# Design review of an antibody Fv against a DtxR family repressor

The target is a bacterial iron (metal) dependent repressor of the DtxR family.

Target sequence: MRLIDLPNKEWHSIERLEGPEEDCRRLLDLGLTPGEEIAIVQIAPLGDPLVVSIRGTRLALRRREASWICVQ

Starting Fv, numbered sequentially along each chain: VH: QVQLKQSGPGLVQPSQSLSITCTVSGFSLTDSNVHWVRQSPGKGLEWLGVIAFDGETYYNTPFTSRLSINKDNSKSQVFFKMNSLQSNDTAIYYCARQANPFVITFDYWGQGTLVTVSA VL: DILLTQSPVILSVSPGERVSFSCRASQSVYPLLHWYQQRTNGSPRLLIKYASTLASGIPSRFSGSGSGTDFTLSINSVESEDIADYYCQQDYGTPYTFGAGTKLELK

Computed backbone of the complex, before any changes:
Amino acid sequence: MRLIDLPNKEWHSIERLEGPEEDCRRLLDLGLTPGEEIAIVQIAPLGDPLVVSIRGTRLALRRREASWICVQ
Amino acid sequence: QVQLKQSGPGLVQPSQSLSITCTVSGFSLTDSNVHWVRQSPGKGLEWLGVIAFDGETYYNTPFTSRLSINKDNSKSQVFFKMNSLQSNDTAIYYCARQANPFVITFDYWGQGTLVTVSA
Amino acid sequence: DILLTQSPVILSVSPGERVSFSCRASQSVYPLLHWYQQRTNGSPRLLIKYASTLASGIPSRFSGSGSGTDFTLSINSVESEDIADYYCQQDYGTPYTFGAGTKLELK
Repeated sequence: MRLIDLPNKEWHSIERLEGPEEDCRRLLDLGLTPGEEIAIVQIAPLGDPLVVSIRGTRLALRRREASWICVQ
Repeated sequence: QVQLKQSGPGLVQPSQSLSITCTVSGFSLTDSNVHWVRQSPGKGLEWLGVIAFDGETYYNTPFTSRLSINKDNSKSQVFFKMNSLQSNDTAIYYCARQANPFVITFDYWGQGTLVTVSA
Repeated sequence: DILLTQSPVILSVSPGERVSFSCRASQSVYPLLHWYQQRTNGSPRLLIKYASTLASGIPSRFSGSGSGTDFTLSINSVESEDIADYYCQQDYGTPYTFGAGTKLELK
């Protein structure tokens, strides 16, 4: 199941990242790791960028980056 | 039941303007983005632009100077206007609902409006 | 612009056969590649989103797969109602673009 399919402000656990290896390594370094809880908390009118809450902080993601996040 | 209903077919003379009204039901224009896509024999399916839930618009670059999209949320209507039509603008024009706020997919489409630009 | 190249142009099959449609992108777009069906005189109908996720109300005989630049739509047992044109579409980058389509016809 993909994060971008889910209702705004619902919390889900990250299962895996499915994207280019270098880009996903960067996202892992930012704390987007399997087992962490994540929710979308803010959306720009055209869906890019979006803001997620993870580990008590807010992180801006590009729409393509968010599309790589799979959740349980 | 989500529906998008478009105004009827149009015959347009060269250099004139095209106007299409897309009337929506089953969802609110304050919650969803509405896109415009046309389909022609020469270029197939071609994305034209979008009006977002908050009224912000974005147009495909070749159409920026002649395309205008507006809406009236209270009437559930989206208005498409394109100026300076030429024969290669002959196409079926669709309005389509964006299925989710993050990904540009179109889950409900209008019935299409055939627009013919006379030679 | 991201070019989507669909092949073949026409697929001719018998009912009950498995068929596959190819879409190749000019750059990596995974997973932001989607599939539509369009029957004669109809509007496009969303079939597959995010390369592999069935859209609401789509029969399970449809499936999608792919990675990077190469994507496949499959019908595991073609029915007469599946006669249509099939298009891929990307929203990885603007402008959002469609492939030229593959026509499915019965023998």

All structures and binding outcomes here are computed predictions, not measurements.

## CDR-H2, CDR-H3 and the light-chain face

Step 1 pairs heavy-chain F53H with heavy-chain N100D, and the modelled interface is plausibly as stable as before. In CDR-H2, F53 rests against target P45, which histidine only grazes. In CDR-H3, N100 hydrogen-bonds to the backbone of target I4, while aspartate finds no lasting partner. Neither original contact appears essential. The starting design remains the baseline, which changes only when a step improves on it.

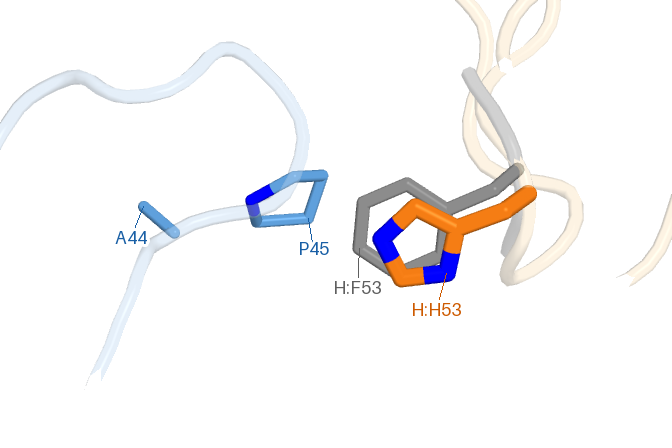
Heavy-chain F53H, with the old side chain in gray, the new one in orange, and target A44 and P45 in blue. These views use one predicted model apiece and draw its polar contacts as dashes; some don't hold up in repeat predictions, and the text doesn't count them.

Step 2 makes the light-chain swap L32N, and the predicted complex is likely looser than the baseline. This CDR-L1 leucine lies against R64 and S67 on a target helix. The variant cannot be placed reliably, but a shorter, polar side chain may be a poor match for the nonpolar stem of that arginine.

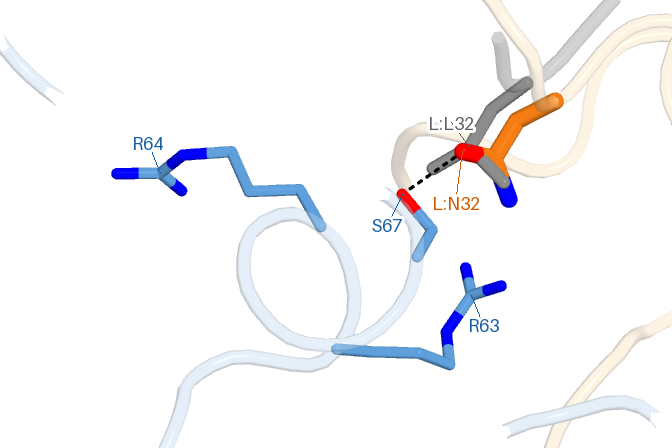
Light-chain L32N beside target R63, R64 and S67.

In the light-chain Y50R variant of step 3, the predicted interaction with the target is weakened. The CDR-L2 tyrosine covers target R2, I4 and D5 and hydrogen-bonds to D5. Where the arginine would sit is uncertain. It could in principle pair with D5, but it removes a flat ring and probably brings positive charge close to target R2.

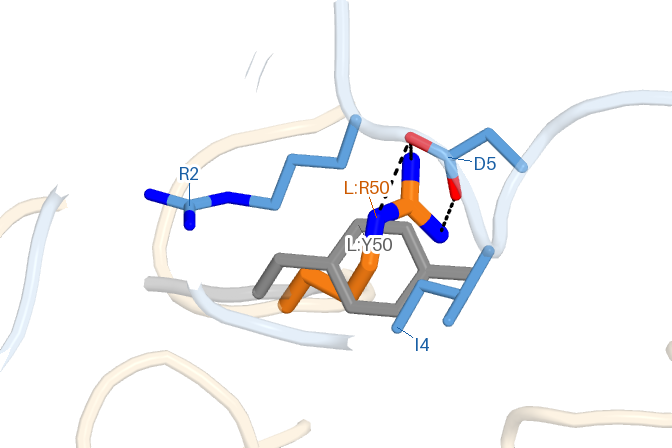
Light-chain Y50R beside target R2, I4 and D5.

In step 4, light-chain Y30R and D91T together make for a worse predicted binder. In CDR-L1, Y30 hydrogen-bonds to target R2 and E18, with a backbone bond to target W68. In CDR-L3, D91 holds target R63 by a salt bridge and a backbone hydrogen bond. Threonine cannot form that salt bridge, but with paired swaps and no dependable structure, neither takes the blame alone.

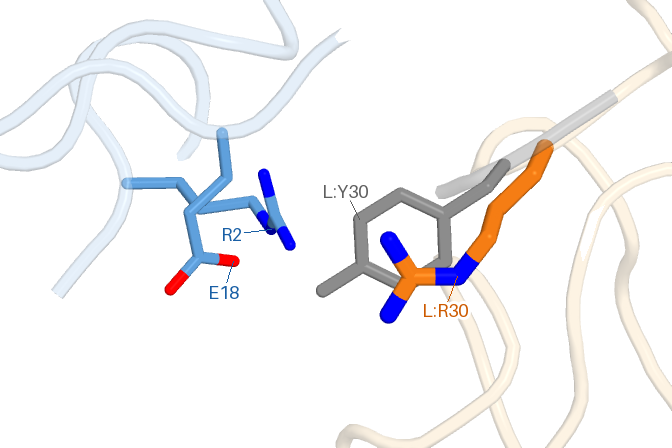
Light-chain Y30R beside target R2 and E18.

## CDR-H3 and CDR-L1

When step 5 puts heavy-chain P101T into the binder, predicted affinity holds. The CDR-H3 proline only brushes target I43, L46 and G47, whereas threonine makes a backbone-to-backbone hydrogen bond with G47. The new bond may simply offset the loss of proline's rigidity, and the swap is not kept.

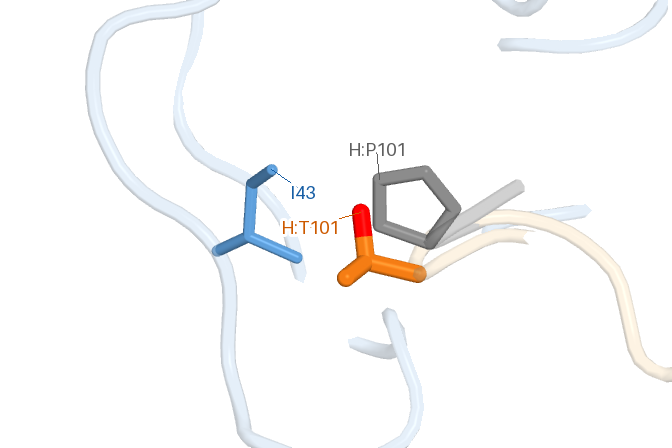
Heavy-chain P101T beside target I43.

After light-chain L32V in step 6, the modelled interface is plausibly less stable. Valine is nonpolar like leucine, but shorter and branched nearer the backbone. Its contacts are unresolved, though the result, read with L32N, suggests that reaching target R64 and S67 takes length as well as hydrophobicity.

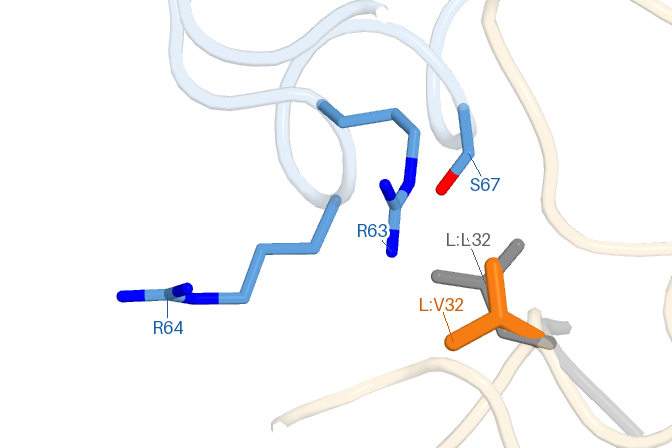
Light-chain L32V beside target R63, R64 and S67.

Step 7 combines light-chain P31V and Y96A, and the computed complex is likely looser than the baseline. P31 in CDR-L1 sits against target R2 and S67, while Y96 in CDR-L3 just reaches target R63. No trustworthy arrangement emerges for the variant. Losing the proline might relax its loop, and losing the tyrosine ring might leave a cavity, but these effects cannot be separated.

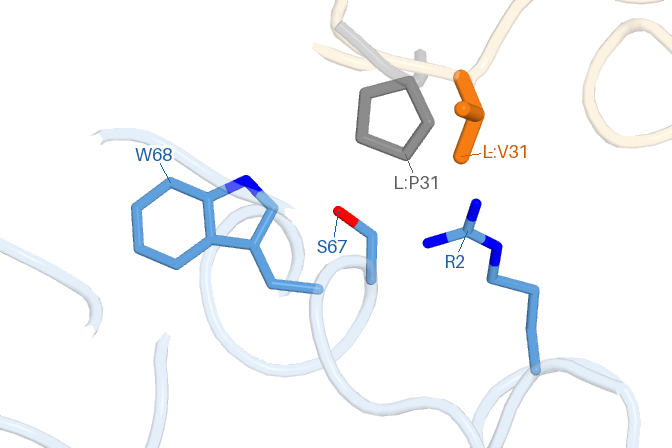
Light-chain P31V beside target R2, S67 and W68.

In step 8's heavy-chain V103W variant, the modelled interaction is weakened. This CDR-H3 valine makes a nonpolar contact with target I4, which heavy-chain F102 and light-chain Y50 also touch. A bulky indole may not fit in that shared space, although there is no reliable geometry to confirm it.

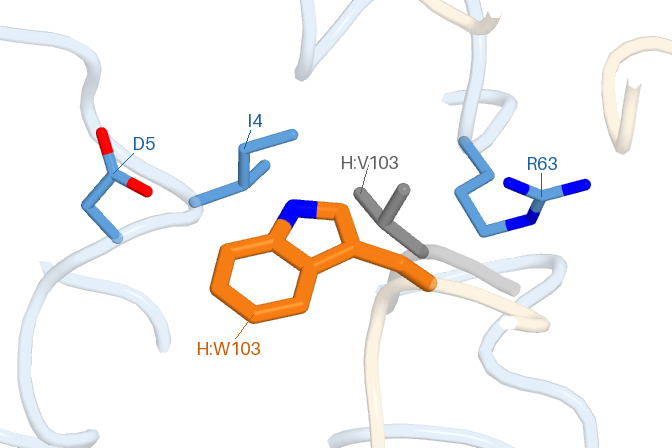
Heavy-chain V103W beside target I4, D5 and R63.

Light-chain L32W, in step 9, makes for an essentially unchanged binder in the predictions. Tryptophan keeps leucine's contacts with target R64 and S67 and extends to I4 and R63. Elsewhere, heavy-chain P101 and F102 gain target P7, and F102 also meets target G47. However, heavy-chain V103 leaves target I4, and light-chain Y30 loses its hydrogen bonds to target R2 and E18. Gains and losses seem to cancel, and the baseline stays.

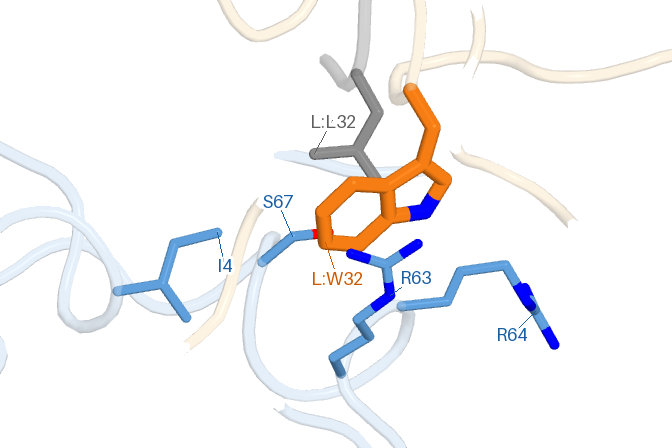
Light-chain L32W beside target I4, R63, R64 and S67.

## The CDR-H3 tip and nearby light-chain loops

When step 10 introduces heavy-chain F102L, predicted affinity rises sharply. Phenylalanine contacts target I4, I40 and I43. Leucine gives up I40, keeps the others and adds target P7, G47 and L50, while the backbone hydrogen bond to target R63 survives. Neighbouring heavy-chain P101 also settles against target P7. A compact, branched side chain appears to fit this largely aliphatic patch better than a flat ring does. F102L joins the baseline.

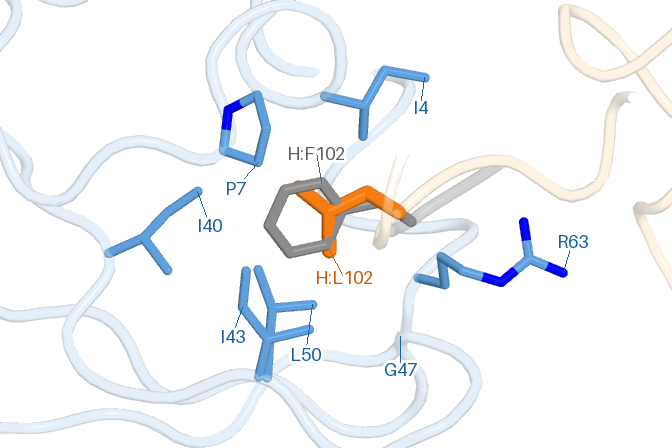
Heavy-chain F102L among target I4, P7, I40, I43, G47, L50 and R63.

After heavy-chain V103L and light-chain Y96K in step 11, the predicted interface is plausibly far less stable. In the baseline, V103 touches target I4, and Y96 skims target L46 and R63. The variant's placement is uncertain. Leucine may crowd the space beside I4, as proposed for V103W, or lysine may be repelled by R63, and either could account for the drop.

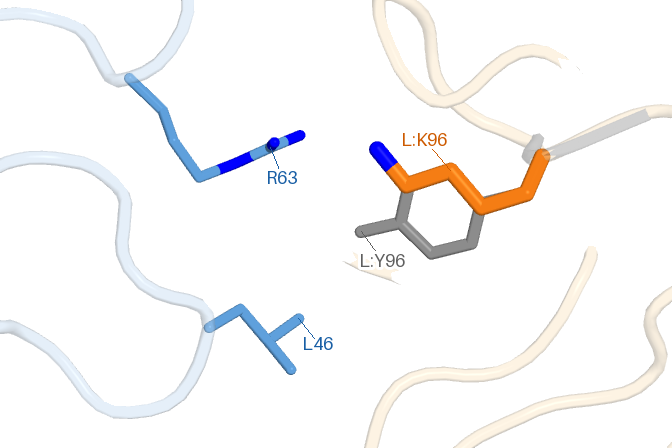
Light-chain Y96K, laid onto the earlier design's pose, beside target L46 and R63.

Step 12 pairs heavy-chain L102P with light-chain Y50F, and the modelled complex is likely much looser than the baseline. Proline retains target I4 and I43 but loses P7, G47, L50 and the backbone hydrogen bond to R63, consistent with its lack of an amide hydrogen. Heavy-chain P101 also withdraws from target P7 and I43. Phenylalanine at light-chain 50 lies against target R2, I4 and D5, but has no hydroxyl to bond with D5. Both swaps remove contacts, so their shares of the loss are unknown.

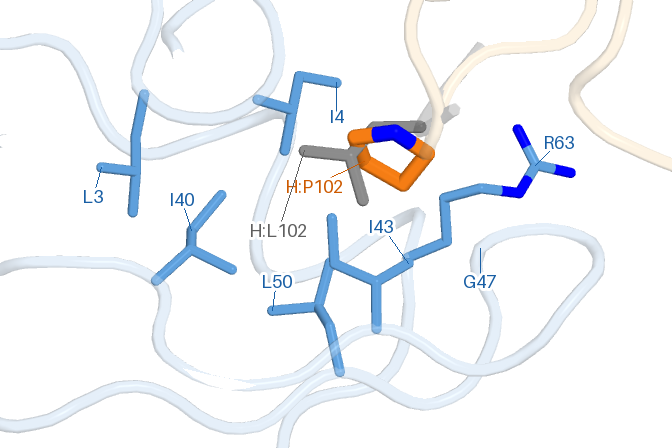
Heavy-chain L102P among target I4, I43, G47, L50 and R63.

In the light-chain L32F variant of step 13, the computed interaction is weakened. The ring adds target R63 to leucine's contacts with R64 and S67. Meanwhile, light-chain Y30 loses its hydrogen bonds to target E18 and W68, and heavy-chain V50 separates from target L46. As with tryptophan, a larger residue here seems to disturb contacts elsewhere, this time without compensating gains in CDR-H3.

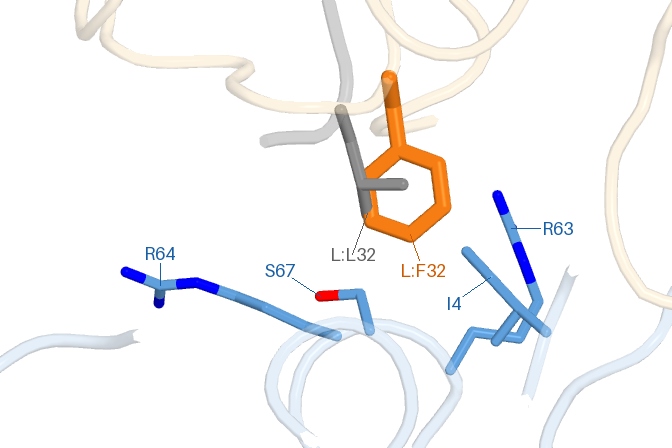
Light-chain L32F beside target I4, R63, R64 and S67.

In step 14, heavy-chain L102W makes for a far worse predicted binder. Tryptophan keeps target I4, I43, G47 and L50 and the backbone bond to R63. It even adds target N8 and I40 and a hydrogen bond to the I4 backbone. However, both it and heavy-chain P101 lose target P7. The contacts alone do not explain so large a fall, but of the residues tried here, the favored leucine is the one that reaches P7 without needing a swap elsewhere.

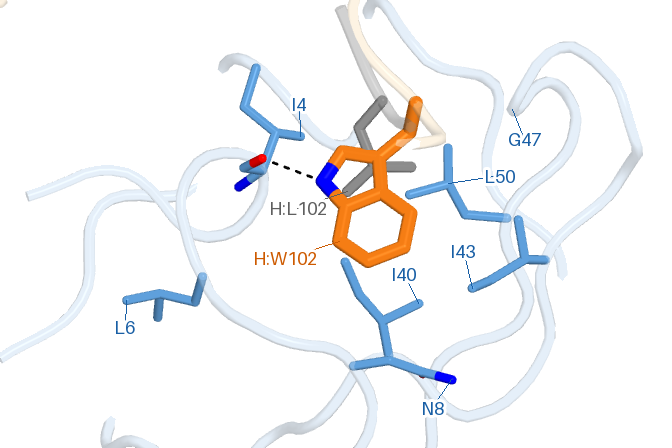
Heavy-chain L102W among target I4, N8, I40, I43, G47 and L50.

## CDR-H2, CDR-L1 and CDR-L3

When step 15 brings in heavy-chain F53I and light-chain Y30P, predicted affinity falls. Isoleucine does not maintain the ring's contact with target P45. Proline keeps the backbone bond to target W68 and meets target P20, but forfeits tyrosine's hydrogen bonds to target R2 and E18. Similar losses are tolerated in steps 1 and 9, in different surroundings, so neither swap is the evident cause.

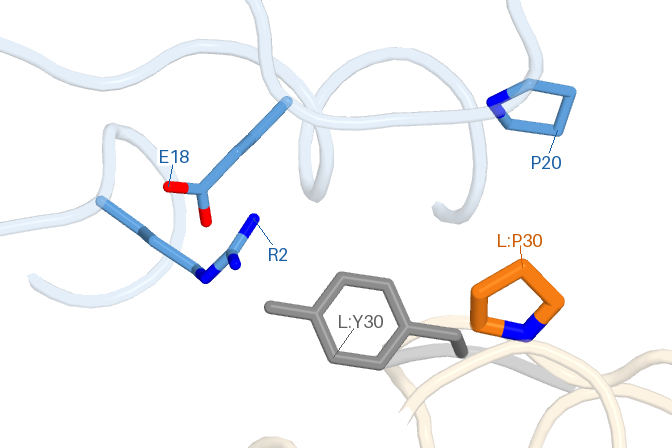
Light-chain Y30P beside target R2, E18 and P20.

After heavy-chain F53Y and D54N in step 16, the modelled interface is plausibly more stable. Tyrosine rests against target P45 as phenylalanine does, while asparagine touches P45 more lightly than aspartate. The pair adds a hydroxyl and removes a negative charge in CDR-H2, but no new contact explains the gain, and neither swap is tested alone. Both join the baseline.

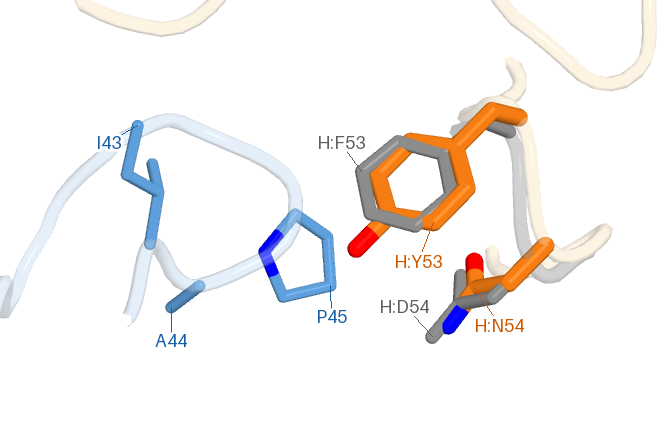
Heavy-chain F53Y and D54N beside target I43, A44 and P45.

Step 17 combines light-chain L32F and D91G, and the predicted complex is likely looser than the baseline. Phenylalanine keeps target R64 and trades S67 for I4 and R63. Glycine preserves the backbone bond to target R63 but loses the salt bridge. On the heavy chain, A52 gains target P45, N100 gains target P7, and Y53 bonds to the backbone of target I43. Yet the losses of step 13 recur at target E18, L46 and W68. Because L32F is already unfavorable alone, the cost of removing the salt bridge remains unclear.

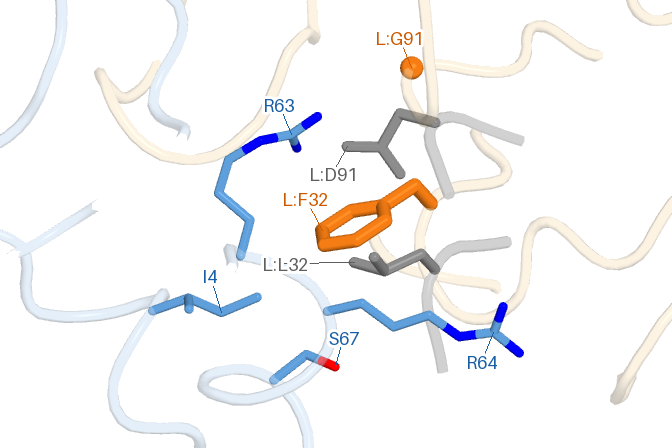
Light-chain L32F and D91G beside target I4, R63, R64 and S67.

## The whole interface

The best design comes from step 16. It carries heavy-chain F53Y, D54N and F102L with an unchanged light chain, and is predicted to bind far better than the start, through a confidently modelled interface.

Final Fv: VH: QVQLKQSGPGLVQPSQSLSITCTVSGFSLTDSNVHWVRQSPGKGLEWLGVIAYNGETYYNTPFTSRLSINKDNSKSQVFFKMNSLQSNDTAIYYCARQANPLVITFDYWGQGTLVTVSA VL: DILLTQSPVILSVSPGERVSFSCRASQSVYPLLHWYQQRTNGSPRLLIKYASTLASGIPSRFSGSGSGTDFTLSINSVESEDIADYYCQQDYGTPYTFGAGTKLELK

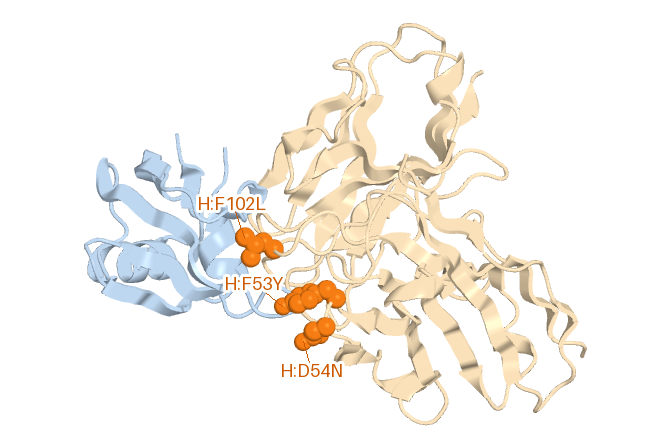
The final complex, with the target in pale blue, the binder in pale orange, and heavy-chain Y53, N54 and L102 as orange spheres.

The predictions favor a compact, aliphatic CDR-H3 tip. Heavy-chain L102 has the clearest support, fitting against target I4, P7, I43, G47 and L50 with a backbone bond to R63, while phenylalanine and tryptophan fare far worse. Beside it, heavy-chain P101 meets target P7 and I43, and heavy-chain V103 meets target I4 and appears best left small.

At target P45 and L46, the favored arrangement uses heavy-chain Y53, V50 and Y58 for nonpolar contact and heavy-chain N33 for a hydrogen bond to the P45 backbone. Heavy-chain Y53 and N54 are supported only as a pair, and the other positions are untested.

On the light chain, the predictions favor Y50 over arginine against target R2, I4 and D5. They also favor keeping light-chain L32 against target R64 and S67, since asparagine, valine and phenylalanine do worse and tryptophan gains nothing. Light-chain Y30 and D91 supply polar partners for target R2, E18 and R63, and look worth retaining with light-chain P31 and Y96, though that evidence comes only from paired swaps. Light-chain Y92, also untested, holds target R64. Throughout, the predictions argue against adding bulk merely to touch more of the target.